Student: The target is a bacterial NifU family protein: MLAAVQEALDAIRPALQADGGDMRILSLDEINGVLDVELMGACGSCPMSTMTLKQGVERILKDRVEGLNEVRAKGIDFDVDPSGF

The starting antibody Fv, with heavy (HC) and light (LC) chains each numbered sequentially, is: VH: DVQLQESGPSLVKPSQTLSLTCSVTGDSYIGGLWSWIRKFPGNRLEYMGYVFIRSFTEYNPSLKSRISITRDTSKNQYYLDLNSVTTEDTATYYCANLDYDYWGQGTLVTVSA VL: DIVLTQSPATLSVTPGNSVSLSCRASQSVRNELHWYQQKSHESPRLLIKYATTLQSGIPSRFSGSGSGTDFTLSINSVETEDFGMYFCQQRKTTPYTFGGGTKLEIK

Tutor: Every structure and binding outcome here is predicted; none has been measured.

Student: What does HC G31I + LC E32W do, in CDR-H1 and CDR-L1?

Tutor: It is predicted to bind far more weakly than the start, which remains the incumbent. HC G31 grazes target T52 and L53, while LC E32 forms salt bridges with target R59 and K62. The variant cannot be placed reliably on the target. Crowding or lost charge pairing could be responsible, but the swaps cannot be judged separately.

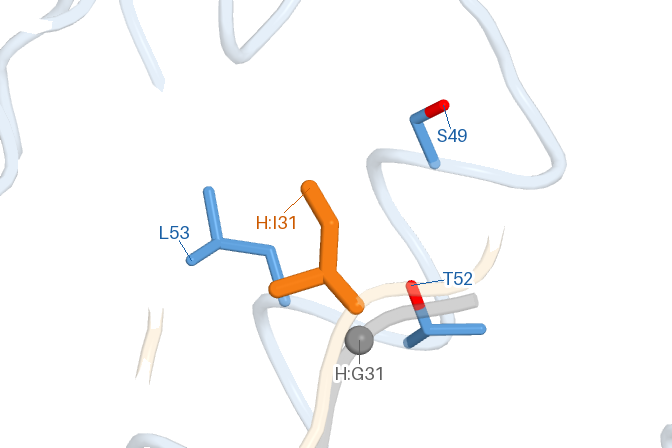
HC G31I beside target S49, T52 and L53, with the old side chain gray, the new one orange and target residues blue. In every panel, a dashed line is a polar contact in that particular model; the text goes by what most predictions agree on, which may be fewer bonds.

Student: And HC G32A, also in CDR-H1?

Tutor: The calculation favors it, making it the incumbent. Glycine makes a backbone hydrogen bond with target T52, whereas alanine rests against that residue. HC F52 also gains contact with target L16, and HC F56 with target R64. The methyl group may fill a little space or steady the loop.

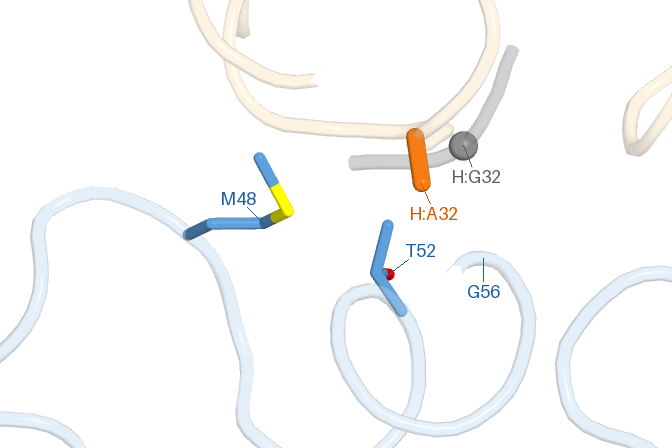
HC G32A with target M48, T52 and G56.

Student: How does HC I30S fare in that loop?

Tutor: It ranks about level, so the incumbent stays. Both side chains only brush target T52, which suggests isoleucine's bulk adds little. HC Y29 loses its contact with target M48 at no evident cost.

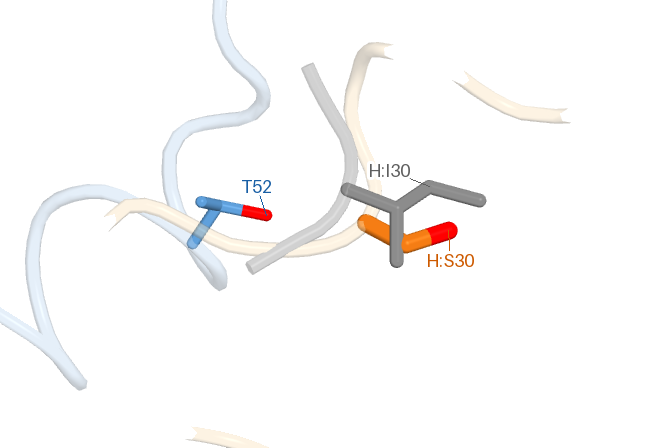
HC I30S near target T52.

Student: What about HC R54K in CDR-H2?

Tutor: Predicted binding is essentially unchanged, and the incumbent stands. Lysine preserves arginine's salt bridge with target D19, so either positive side chain seems to serve. HC Y29 again slips off target M48.

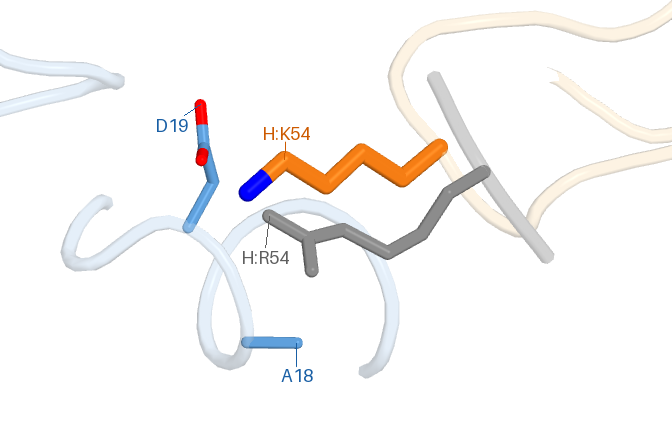
HC R54K with target A18 and D19.

Student: And LC Y50D, in CDR-L2?

Tutor: It ranks about the same and is not kept. The tyrosine lies against target F85, while aspartate finds no lasting partner, and HC F52 loses target L16. Those contacts appear dispensable here.

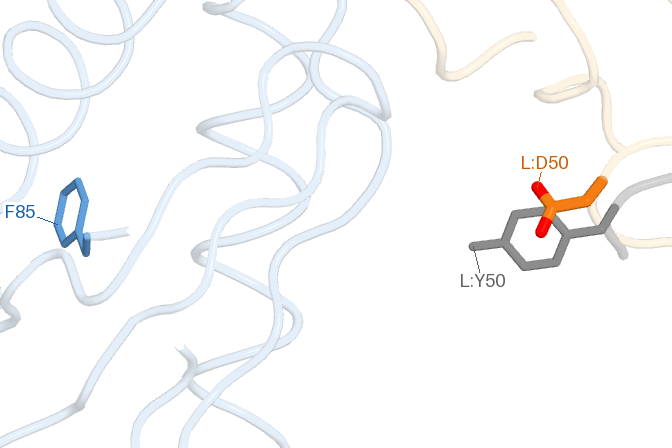
LC Y50D beside target F85.

Student: What comes of HC Y29W in CDR-H1?

Tutor: The calculation has no real preference, so tyrosine stays. It covers P47 and M48 in a target loop. Tryptophan, though larger, retains only M48, and HC F52 loses touch with target L16.

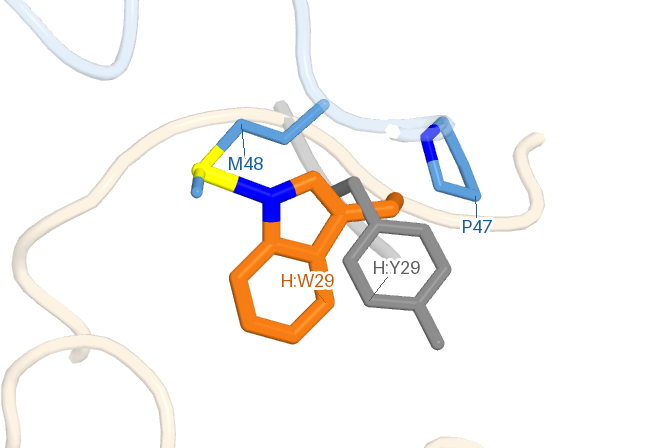
HC Y29W with target P47 and M48.

Student: How about HC D99E in CDR-H3?

Tutor: Predicted binding hardly moves, leaving the incumbent in place. A backbone hydrogen bond to target S83 gives way to glancing contact with target Q55 and G56. Glutamate keeps the charge, and its extra reach apparently offers little.

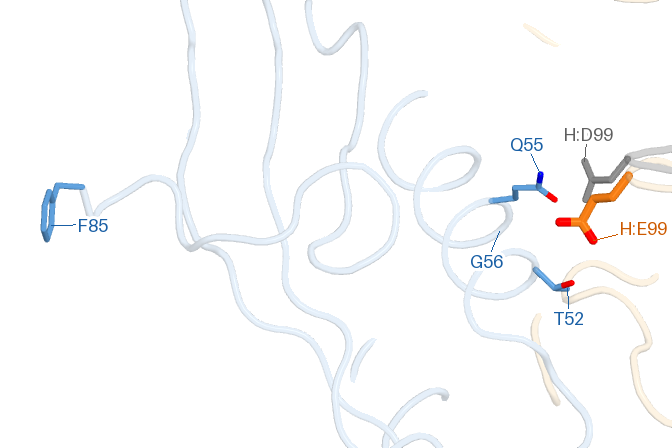
HC D99E with target T52, Q55, G56 and F85.

Student: What happens with HC G31A + HC L33S + LC E32T, across CDR-H1 and CDR-L1?

Tutor: That variant is predicted to impair binding and is dropped. HC A31 skims target M48 and T52, as glycine does. HC L33 leans on target R59 and I60, whereas serine offers just a hydrogen bond to R59. LC T32 touches target D63 in place of glutamate's salt bridges to R59 and K62.

The pose also shifts. Some contacts form, including HC F56 with target A15, but HC Y50 leaves target I60, and HC F52 leaves target L16 and L53. Poorer hydrophobic packing and lost charge pairing are both plausible causes, though no single swap can be blamed.

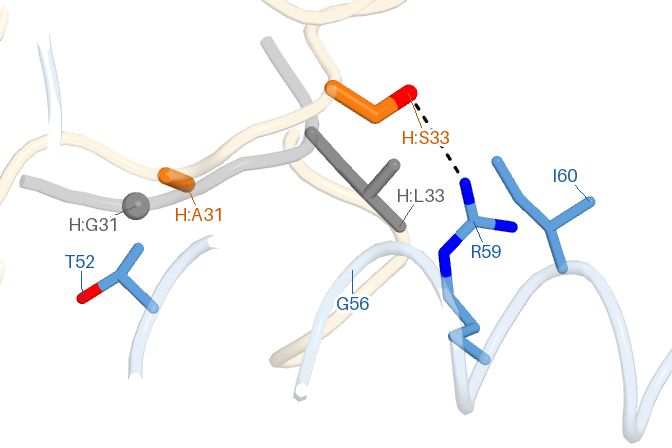
HC L33S and HC G31A with target T52, G56, R59 and I60.

Student: And HC I53L + HC R54K + LC R30K, in CDR-H2 and CDR-L1?

Tutor: Together they are predicted to boost binding, and all three enter the incumbent. HC L53 keeps isoleucine's contacts with target A15, L16 and L53, but not D19. HC K54 retains the salt bridge to target D19, while LC K30 only grazes target N69, where arginine makes a hydrogen bond. HC F52 gains target I12 and loses L16.

Leucine may fit this nonpolar helical surface better. HC R54K alone is neutral, which points to the other swaps or the combination, without settling the credit.

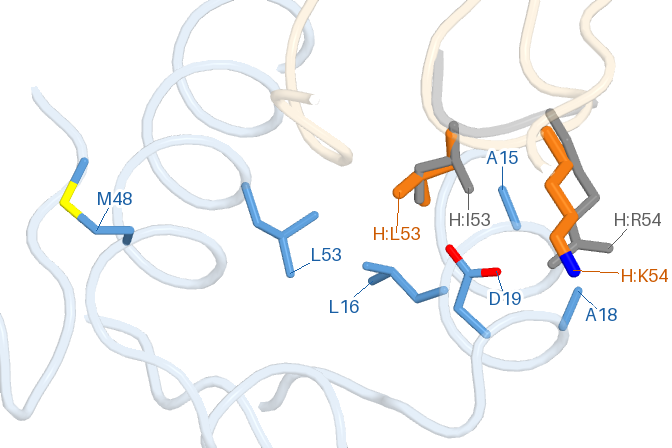
HC I53L and HC R54K with target A15, L16, A18, D19, M48 and L53.

Student: What does HC L98Q + LC R91L do, in the two CDR3 loops?

Tutor: This variant is predicted to bind more tightly and becomes the incumbent. HC L98 has no stable target contact, but glutamine hydrogen-bonds to the backbone of target T52 and uses its own backbone to bond with R59. LC L91 gives up arginine's backbone hydrogen bond to target R59 and merely brushes it. HC Y29 gains target P47, and HC A32 gains target M48 and L53. Meanwhile, HC Y100 loses its hydrogen bond to target Q55, and LC E32 its salt bridge to target R59.

Glutamine may help by satisfying a polar backbone group, and leucine by removing a positive charge near target R59, but neither swap is isolated.

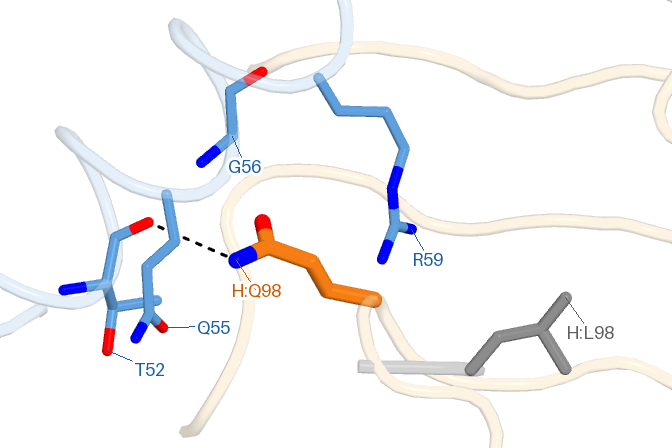
HC L98Q, with the old binder laid onto the new pose, beside target T52, Q55, G56 and R59.

Student: How does HC L33E + HC F52M fare, in CDR-H1 and CDR-H2?

Tutor: It is strongly disfavored by the calculation, so the incumbent holds. HC L33 sits against target G56, R59 and I60, and HC F52 nestles among target I12, A15, L16, L53, V57 and I60. No dependable pose emerges for the variant, so its contacts are unknown. Adding a charge beside this hydrophobic patch while removing the aromatic ring probably disrupts the core.

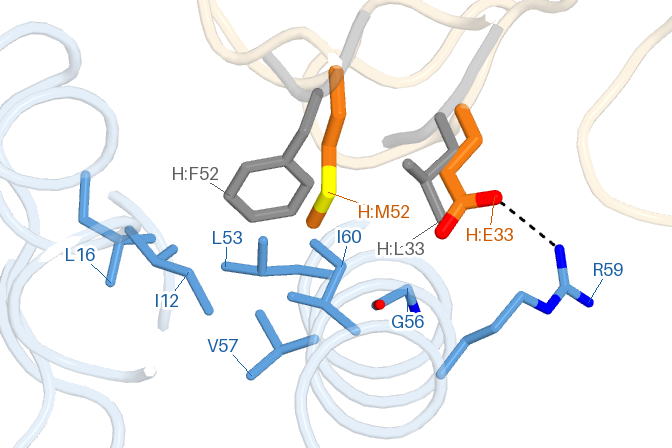
HC F52M and HC L33E with target I12, L16, L53, G56, V57, R59 and I60.

Student: And HC L33D + LC L91A?

Tutor: It ranks far lower and is discarded. Aspartate forms a salt bridge with target R59 but gives up leucine's packing against G56, R59 and I60. LC A91 loses the light touch on target R59. HC F52 gains target G56, yet HC Y29 leaves target P47 and M48, and HC A32 leaves target L53. A new salt bridge apparently cannot repay the lost packing. Every variant replacing HC L33 with a polar residue ranks lower, though each carries other swaps.

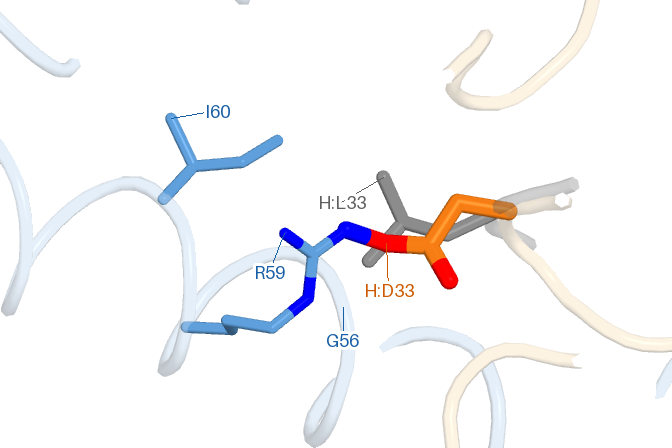
HC L33D with target G56, R59 and I60.

Student: What about HC Y29K?

Tutor: Predicted binding is much the same, and tyrosine is retained. Lysine makes no persistent contact, whereas the ring rests on target P47 and M48. As with tryptophan, the result suggests this loop contact contributes little.

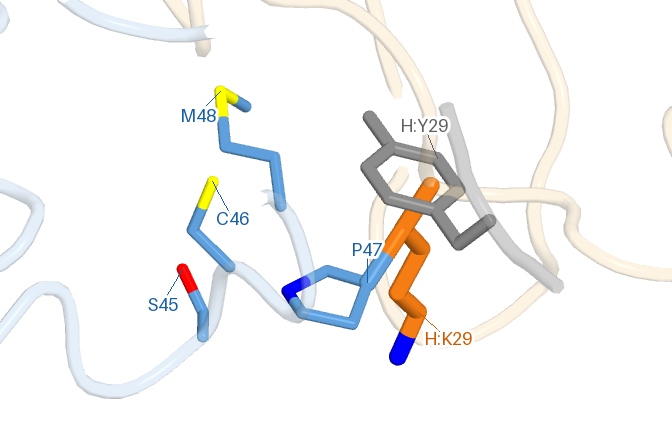
HC Y29K with target S45, C46, P47 and M48.

Student: And HC I30S on the present incumbent?

Tutor: Again it ranks about level and is left out. Isoleucine now has no steady partner and serine only skims target T52, consistent with a peripheral position.

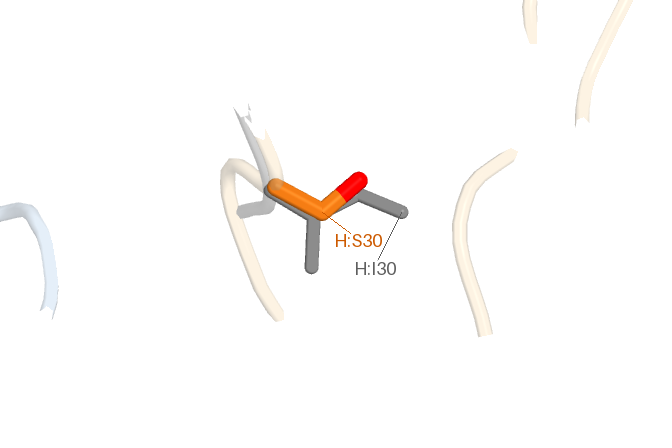
HC I30S, with no target residue close enough to be drawn.

Student: What does HC G31S do?

Tutor: It is predicted to improve binding and joins the incumbent. Glycine and serine both just graze target M48 and T52, so the contacts do not explain the gain. Serine might restrict the loop's flexibility.

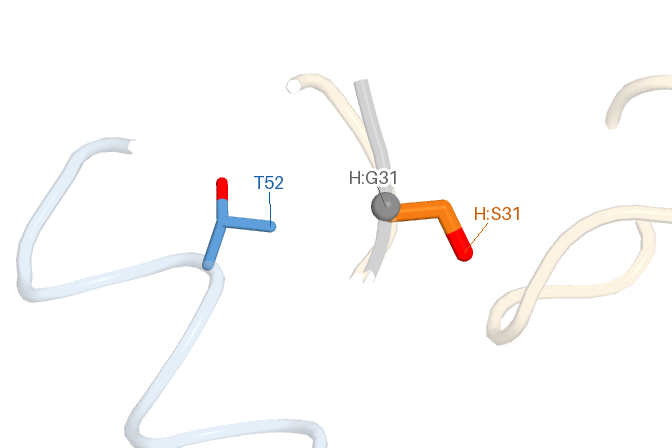
HC G31S beside target T52.

Student: Which design ranks highest overall?

Tutor: That incumbent, carrying HC G31S + HC G32A + HC I53L + HC R54K + HC L98Q + LC R30K + LC R91L. It is predicted to bind far more tightly than the start, with a confidently modelled interface: VH: DVQLQESGPSLVKPSQTLSLTCSVTGDSYISALWSWIRKFPGNRLEYMGYVFLKSFTEYNPSLKSRISITRDTSKNQYYLDLNSVTTEDTATYYCANQDYDYWGQGTLVTVSA VL: DIVLTQSPATLSVTPGNSVSLSCRASQSVKNELHWYQQKSHESPRLLIKYATTLQSGIPSRFSGSGSGTDFTLSINSVETEDFGMYFCQQLKTTPYTFGGGTKLEIK

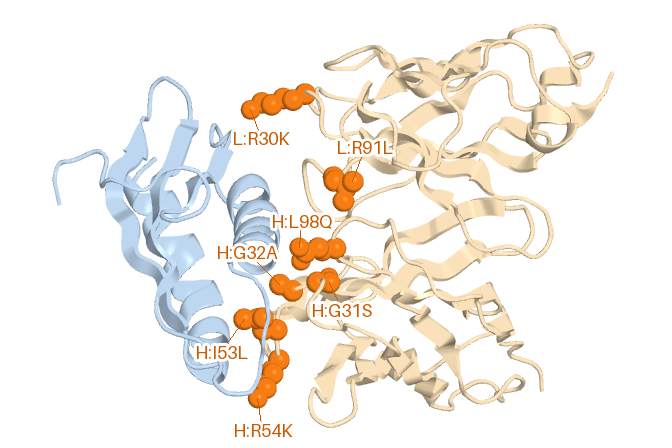
The whole final complex, with the target pale blue, the binder pale orange and side chains that differ from the start as orange spheres.

Student: So what does this target want from a binder?

Tutor: The predictions favor a hydrophobic core against its helices. Aromatic HC Y50, F52 and F56, together with HC L53, cover the surface around target I12, L16, L53 and I60, with HC L33 alongside at target G56. Complementary charges surround it: lysine or arginine at HC 54 for target D19, HC E58 for target R64, and LC E32 for target K62.

They also favor small side chains in CDR-H1, serine at HC 31 and alanine at HC 32, and the pairing of polar HC Q98 with nonpolar LC L91 near target T52 and R59. HC 29, 30 and 99 and LC 50 tolerate the swaps tried.

The warnings come from combined swaps and are less certain: the predictions argue against bulk at HC 31, polar or acidic residues at HC 33, and giving up the HC F52 ring or the LC E32 charge.